# An antibody Fv against ribosomal protein uS11

The starting design was an antibody Fv docked on small ribosomal subunit protein uS11 from a Patescibacteria bacterium. All structures and binding effects described here came from calculation, not experiment.

Target: MSPISKSKPSTTKITRTIPRGRIYITATFNNTIVSITDEKGNVVCWSSTGGSGFSGSRKSSPYAATVTVENAINKAKAYGMHEMELFLKGPGPGRDAALRVLRAQKIHVPMIADLTPVPHNGTKPRKQKHNR

Starting design: VH: DVQLQESGPSLVKPSQTLSLTCSVTGDDIGNDAWSWIRKFPGNRLEYMGFVFNEEIPLYNPSLKSRISITRDTSKNQYYLDLNSVTTEDTATYYCANGEFDYWGQGTLVTVSA VL: DIVLTQSPATLSVTPGNSVSLSCRASQSVSRFLHWYQQKSHESPRLLIKYASQRFSGIPSRFSGSGSGTDFTLSINSVETEDFGMYFCQQDLMLPPTFGGGTKLEIK

Predicted structure:
Amino acid sequence: MSPISKSKPSTTKITRTIPRGRIYITATFNNTIVSITDEKGNVVCWSSTGGSGFSGSRKSSPYAATVTVENAINKAKAYGMHEMELFLKGPGPGRDAALRVLRAQKIHVPMIADLTPVPHNGTKPRKQKHNR
Amino acid sequence: DVQLQESGPSLVKPSQTLSLTCSVTGDDIGNDAWSWIRKFPGNRLEYMGFVFNEEIPLYNPSLKSRISITRDTSKNQYYLDLNSVTTEDTATYYCANGEFDYWGQGTLVTVSA
Amino acid sequence: DIVLTQSPATLSVTPGNSVSLSCRASQSVSRFLHWYQQKSHESPRLLIKYASQRFSGIPSRFSGSGSGTDFTLSINSVETEDFGMYFCQQDLMLPPTFGGGTKLEIK
Repeated sequence: MSPISKSKPSTTKITRTIPRGRIYITATFNNTIVSITDEKGNVVCWSSTGGSGFSGSRKSSPYAATVTVENAINKAKAYGMHEMELFLKGPGPGRDAALRVLRAQKIHVPMIADLTPVPHNGTKPRKQKHNR
Repeated sequence: DVQLQESGPSLVKPSQTLSLTCSVTGDDIGNDAWSWIRKFPGNRLEYMGFVFNEEIPLYNPSLKSRISITRDTSKNQYYLDLNSVTTEDTATYYCANGEFDYWGQGTLVTVSA
Repeated sequence: DIVLTQSPATLSVTPGNSVSLSCRASQSVSRFLHWYQQKSHESPRLLIKYASQRFSGIPSRFSGSGSGTDFTLSINSVETEDFGMYFCQQDLMLPPTFGGGTKLEIK
């Protein structure tokens, strides 16, 4: 973590405040992608392991996933967000990283949902319109 | 190595739609978010928007009514459509990943009658 | 939108000397301020992420500092390949915005 200079005049004049939102974690074996939205699903901020400075096989490490989640959450905190519904997709290391970072950052998580596609016995496939 | 390459027309007439393609090699476009940025004469850079998945694009509010960014994962390409262009849309257009650590080489698009 | 003001607009330097480029944000962007270099006829190249973290492959003569509203890119012992445009960019608040740039040119 870089040294943080505490400036006395911290301005928030035109900052949009979004106290609650949603955090979506797509955790593949190759990458962790985090998007954070408002309650209506509009993207507020996001991060990926590539954009967090990792490349090659390091993108799949638990450390890279942790940094990626931290970067996204730190962006969201600038909007005053202190509560996030958590949506998880995929089996990668980003799943555990998300839970651990949210807890460490003291973000209230009122709901956790797993969006990982699962086969349905005798039912239609999940909604995947463009990849059928 | 990730590589991005813009393609499309270099000249577009006012009121028409500017359509550009970004071809990505060295990564699957499903693994990142993908952006368009433009650089006006005079070196001003403007973020245009990105696509993360097909249901949640993010657009610069200044372009919101005119812009569409879409992707085709089977071709590993994503696209920019900018409607109703004017001469003020003359710029060099870049594709980039969502956090701008990889950029295409850029393509100059001139809007003139 | 967050406005990033870069100064000076043009900086003339003799190779071997050191320089500092300034970027000031209209409101706090915390550490989410990044620096890019763009040479003539090239695409932008990421130099510094998160105010002070050099991106992979960037020479150690480049360094960044600052937080909140005031940021500096330093180039120690400028080399001839360093001449070109330098942009700061924030991605804390949407939309992401870029500074107007500083042109680094040979004196």

Numbering is sequential along each chain. Binder residues are marked heavy or light, and all others belong to the target.

The heavy chain lay across the target's strands, with heavy Phe50 and Glu99 against Trp46, heavy Phe52 against Ile33 and Ser35, and heavy Asn31 reaching a loop at Asn31. The light chain covered the helix running from Asn71 to Tyr79, where light Asp91 formed a salt bridge with Lys75. Light Leu94 rested on Val43 and Val44.

1. In light F32L + S52Y, the replaced Phe32 had packed against the target's Asn74 and Lys75, while light Ser52 had no steady contact. Predicted affinity decreased sharply from that of the starting design, which remained the running best. No reliable pose emerged. Leucine may have covered the helix less well than a flat ring, though the added tyrosine could also have contributed.

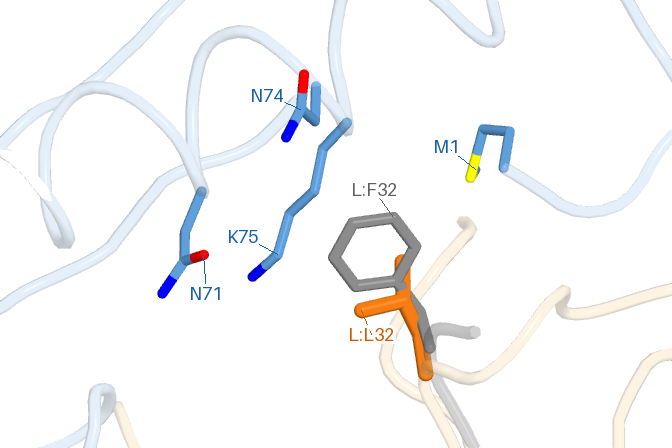
Light F32L with target Asn71, Asn74 and Lys75, showing the old side chain in gray, the new in orange and target residues in blue. Dashes in these pictures mark polar contacts in a single prediction; the description keeps to bonds found in a majority of the models.

2. Heavy N31D + E54P + L58N came with light L92V. Heavy Asn31 had hydrogen-bonded through its backbone to target Asn31, heavy Glu54 had no steady contact, heavy Leu58 had grazed Val43, and light Leu92 had packed on Lys75 and Ala78. The variant was a better predicted binder and became the running best. Heavy Asp31 kept the backbone bond and added packing and a hydrogen bond with Asn30, while light Val92 retained Lys75. A carboxylate suits a loop rich in hydrogen-bond donors, making it a plausible, though not isolated, source of the gain.

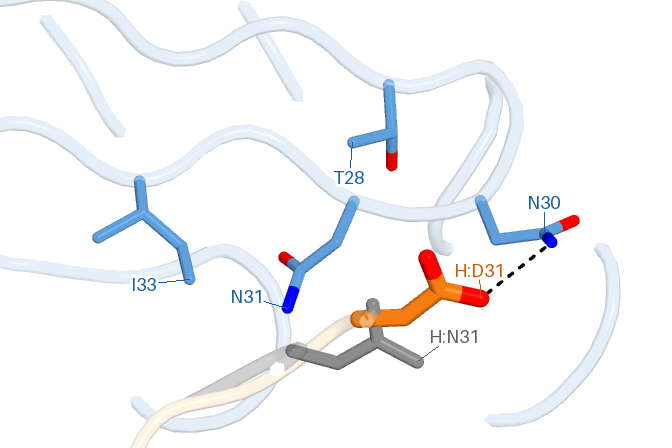
Heavy N31D with target Thr28, Asn30, Asn31 and Ile33.

3. Heavy D31L + F52N + E99Q changed the aspartate at the target's Asn30, the ring on Thr26 and Ile33, and a glutamate that bonded to the Ser48 backbone and paired with Lys75. This was computed to be unfavorable and was dropped. Heavy Leu31 packed on Thr28 without bonding to Asn30, and heavy Asn52 only brushed Ser35. Heavy Gln99 still lay on Trp46 but could not form the salt bridge. Any of these losses could have mattered.

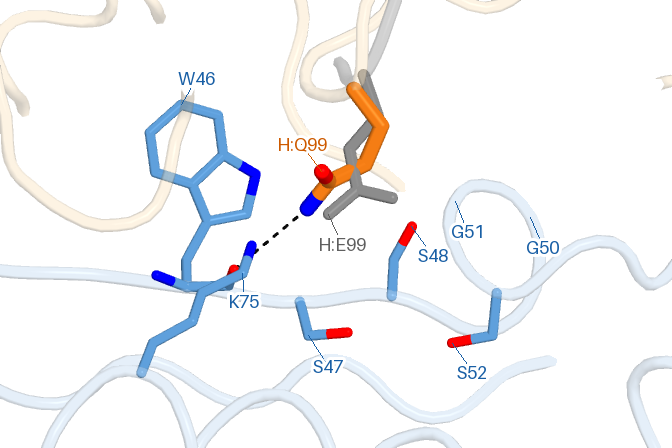
Heavy E99Q with target Trp46, Ser47, Ser48, Gly51 and Lys75.

4. Heavy G30R + I56T + D101Q altered peripheral residues: Gly30 had no steady contact, Ile56 had grazed target Val43, and Asp101 had skimmed Gly50 and Gly51. Predicted affinity increased, and all three mutations were carried forward. Heavy Gln101 hydrogen-bonded to the Gly50 backbone, while heavy Arg30 and Thr56 made little or no contact. Heavy Asp31 also gained bonds to Thr28 and the backbone of Phe29 and Asn30. Glutamine's reach and the better-seated loop may both have helped.

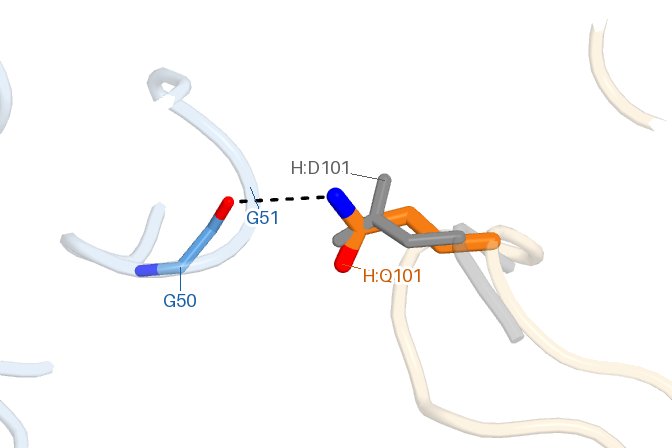
Heavy D101Q with target Gly50 and Gly51.

5. Heavy R30L + G98A accompanied light Q27E + D91P. The heavy residues had lightly touched target Thr28 and Trp46, respectively; light Gln27 had no steady partner, and light Asp91 had paired with Lys75. The combination was predicted to be severely damaging and was discarded. In a shifted pose, light Glu27 bonded to Thr15 and heavy Ala98 to Trp46. These gains apparently could not offset losing the salt bridge and heavy Asp31's bonds to the Phe29 and Asn30 backbone.

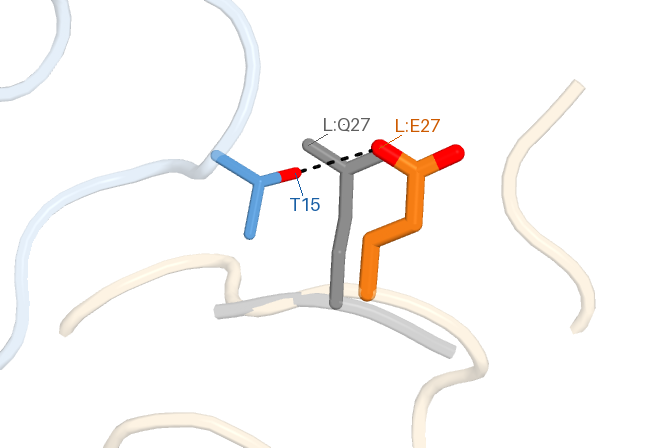
Light Q27E with target Thr15, the old binder laid onto the new pose.

6. Heavy F50Y was combined with light Y50F + D91F + V92P. Heavy Phe50 had packed on target Trp46, light Tyr50 had bonded to the Gly51 backbone, and light Asp91 and Val92 had both engaged Lys75. A far poorer predicted binder resulted, leaving the running best unchanged. No pose was trustworthy enough to read. Removing both a bonding hydroxyl and the charge opposite Lys75 was a likely cost, and proline may have strained light CDR3.

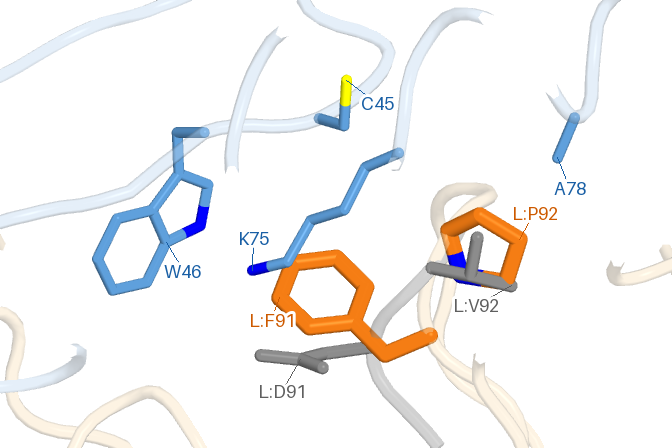
Light V92P + D91F with target Cys45, Trp46, Lys75 and Ala78.

7. Heavy E99V joined light Q27D + V92D. Heavy Glu99 had packed on target Trp46 and Gly51 and bonded to Ser48 and the Gly51 backbone. Light Gln27 had no steady contact, and light Val92 had leaned on Lys75. The variant was computed to be highly unfavorable and was not kept. Its placement was uncertain, but valine could not have reproduced glutamate's side-chain hydrogen bonds, and aspartate offered less nonpolar surface to the lysine.

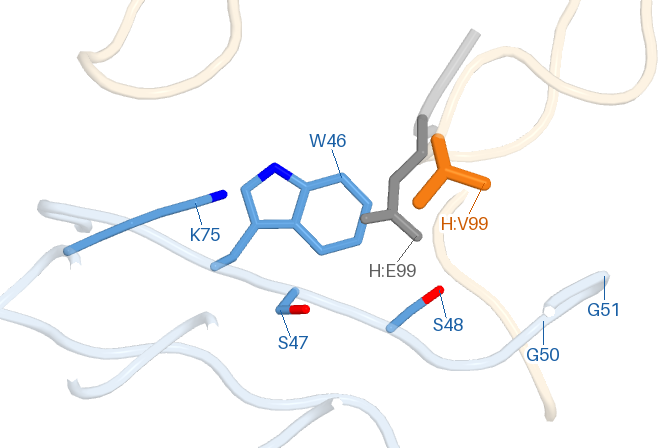
Heavy E99V with target Trp46, Ser48, Gly51 and Lys75.

8. Heavy D31Y + G98L and light F32R + D91N replaced, in order, the aspartate bonded to the target's Thr28–Asn31 stretch, a glycine near Trp46, the ring on Asn71, Asn74 and Lys75, and the salt-bridge partner of Lys75. Predicted affinity fell steeply, so the running best stood. The binder moved: heavy Leu98 packed on Ile112, and the other new residues merely brushed Phe29, Phe87, Arg95 or Met111. Disturbing several anchors at once probably dislodged it.

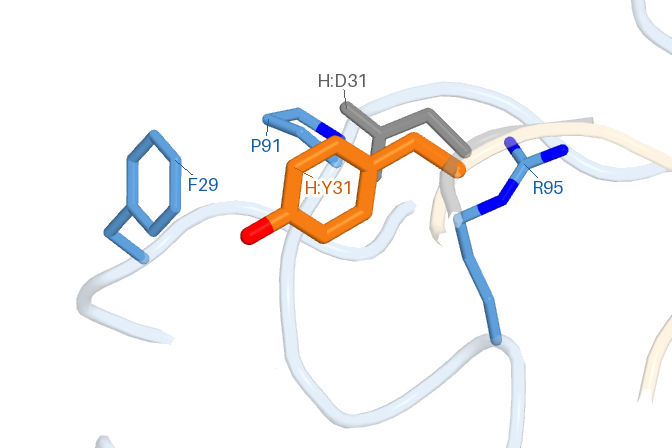
Heavy D31Y with target Phe29, Pro91 and Arg95, the old binder laid onto the new pose.

9. Heavy D31H + A33W changed the same loop-binding aspartate and a small alanine packed against target Trp46. The pair was predicted to be damaging and was set aside. Heavy Trp33 spread across Ile33, Val34, Ser35, Trp46 and Ser47, but the pose shifted. Heavy His31 made no hydrogen bonds to the loop, and light Leu94 lost its backbone pairing with Val44. The added bulk may have bought packing at the expense of fit elsewhere.

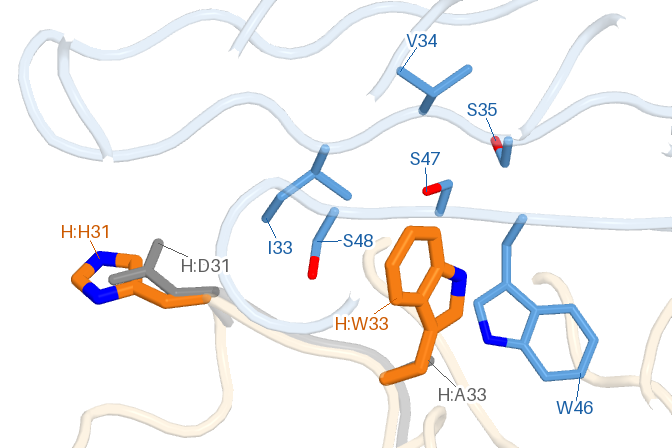
Heavy A33W + D31H with target Ile33, Ser35, Trp46 and Ser47, the old binder laid onto the new pose.

10. In heavy F52L with light Y50R + D91R, the original residues had met target Ile33, the Gly51 backbone and Lys75, respectively. This variant was a much poorer predicted binder and went no further. Heavy Leu52 still packed on Ile33, but light Arg50 only grazed Asn71, and light Arg91 placed a positive charge beside Lys75. That repulsion plausibly contributed to a pose shift in which heavy Asp31 and Glu99 lost hydrogen bonds.

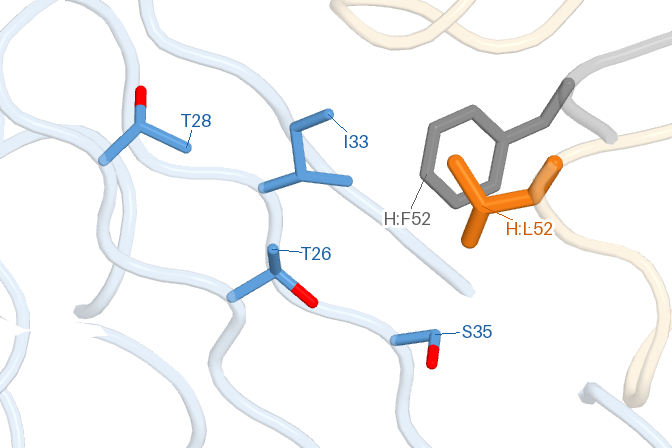
Heavy F52L with target Thr26, Thr28, Ile33 and Ser35.

11. Heavy P57K and light P96A replaced prolines that had no steady contact with the target. Together they were predicted to be advantageous, and the variant became the running best. Heavy Lys57 just reached Val43, light Ala96 remained out of contact, and heavy Phe52 gained packing on Thr28. The contacts explained little, although removing the prolines may have let the loops settle.

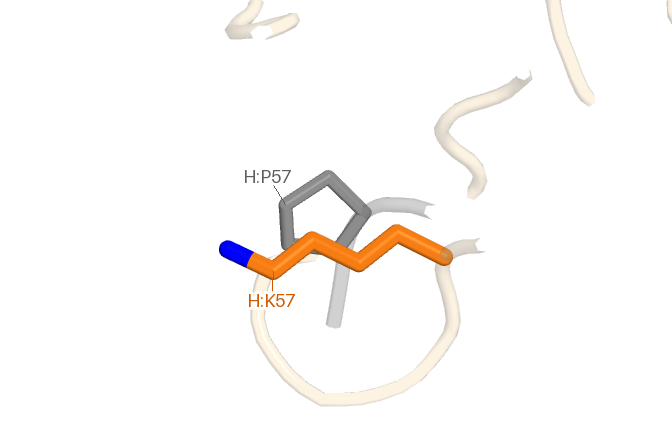
Heavy P57K, with no target residue close enough to be drawn.

12. Heavy D32N + T56E + Q101L came with light V92E. Heavy Asp32 had sat loosely near target Asn31, Ile33, Trp46 and Ser48, and heavy Thr56 near Ser35 and Val43. Heavy Gln101 had bonded to the Gly50 backbone, and light Val92 had packed on Lys75. Predicted affinity decreased greatly, and none of the mutations was retained. Heavy Glu56 gained a hydrogen bond to Ser35 and a salt bridge with Lys89. However, heavy Leu101 only packed on the glycines, light Glu92 lay against Ala78 instead of Lys75, and heavy Asp31 lost its bonds to the Phe29 and Asn30 backbone. The losses seemingly outweighed the new charge pair.

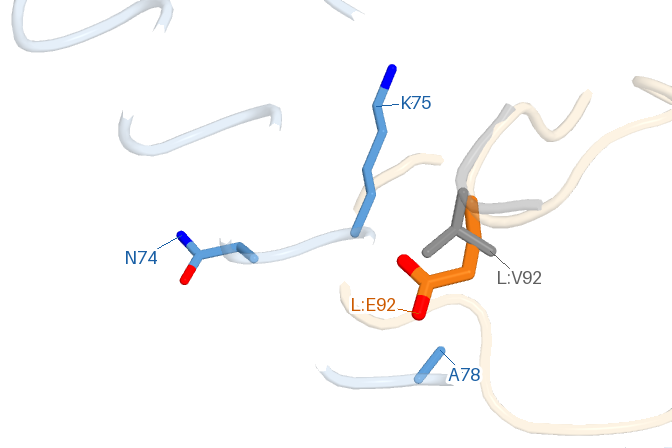
Light V92E with target Asn74, Lys75 and Ala78.

13. Heavy D31Y + N53A and light F32I replaced the aspartate bonded to the target loop, an asparagine grazing Lys89, and the ring spanning Asn71, Asn74 and Lys75. The set was computed to be strongly unfavorable and was abandoned. Heavy Tyr31 packed on Thr28 and kept only its backbone bond to target Asn31, heavy Ala53 had no steady contact, and light Ile32 reached only Lys75. Weaker holds on both loop and helix were the likely cause.

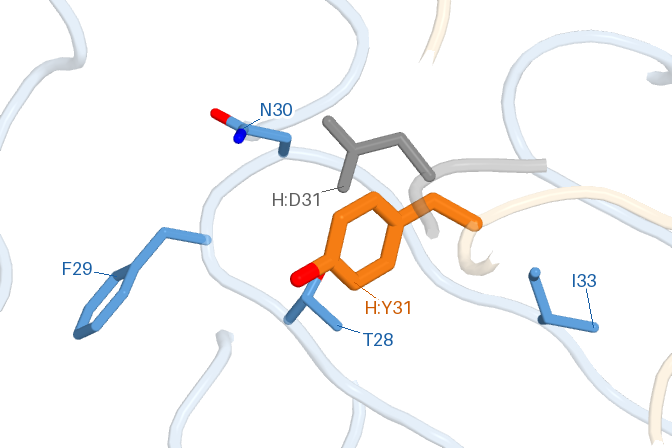
Heavy D31Y with target Thr28, Phe29, Asn30 and Ile33.

14. Heavy T56D and light D91F changed a threonine skimming target Ser35 and Val43 and the aspartate paired with Lys75. The result was predicted to be very damaging, and the running best was retained. Heavy Asp56 found no steady partner. Light Phe91 packed on Trp46 and bonded through its backbone to Lys75, but the salt bridge was gone, and heavy Asp31 and Glu99 lost hydrogen bonds. Aromatic packing appeared to be a poor substitute for the charge.

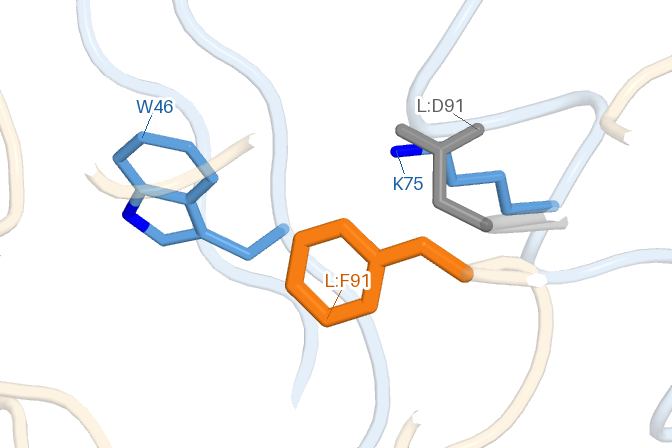
Light D91F with target Trp46 and Lys75.

The best design overall was variant 11, a far better predicted binder than the start, with a confidently modelled interface. It carried heavy G30R + N31D + E54P + I56T + P57K + L58N + D101Q and light L92V + P96A.

Final design: VH: DVQLQESGPSLVKPSQTLSLTCSVTGDDIRDDAWSWIRKFPGNRLEYMGFVFNPETKNYNPSLKSRISITRDTSKNQYYLDLNSVTTEDTATYYCANGEFQYWGQGTLVTVSA VL: DIVLTQSPATLSVTPGNSVSLSCRASQSVSRFLHWYQQKSHESPRLLIKYASQRFSGIPSRFSGSGSGTDFTLSINSVETEDFGMYFCQQDVMLPATFGGGTKLEIK

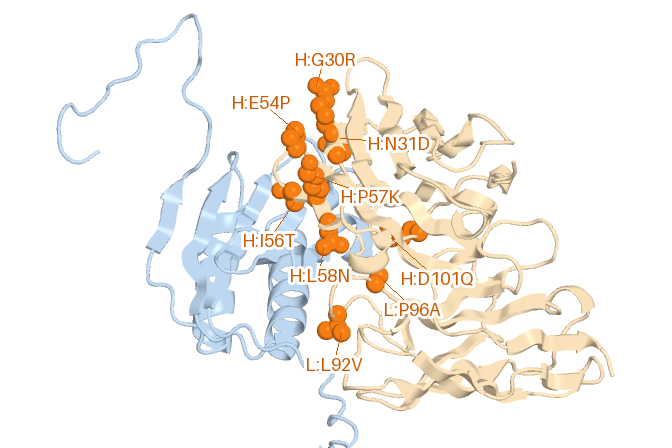
The final complex, with the target in pale blue, the binder in pale orange and side chains that differ from the start as orange spheres.

No mutation was tested alone, so the preferences for this target are inferences. The predictions favored an aspartate at heavy 31 to accept hydrogen bonds from the target's Thr28–Asn30 stretch, and another at light 91 opposite Lys75; every variant replacing either fared worse. On the helix, they favored a phenyl ring at light 32 and a compact nonpolar residue at light 92. Around Trp46 and the neighboring strands, the favored design had a small heavy Ala33, aromatic heavy Phe50 and Phe52, and light Leu94 paired with Val44. Along Ser48–Gly51, it used side chains able to hydrogen-bond: heavy Glu99, heavy Gln101 and light Tyr50.

The predictions disfavored positive charge facing Lys75, extra bulk at heavy 33 or 98, acidic residues at heavy 56 or light 92, and trading established hydrogen bonds for packing alone. They left more room for change at peripheral positions such as heavy 30, 54, 57 and 58.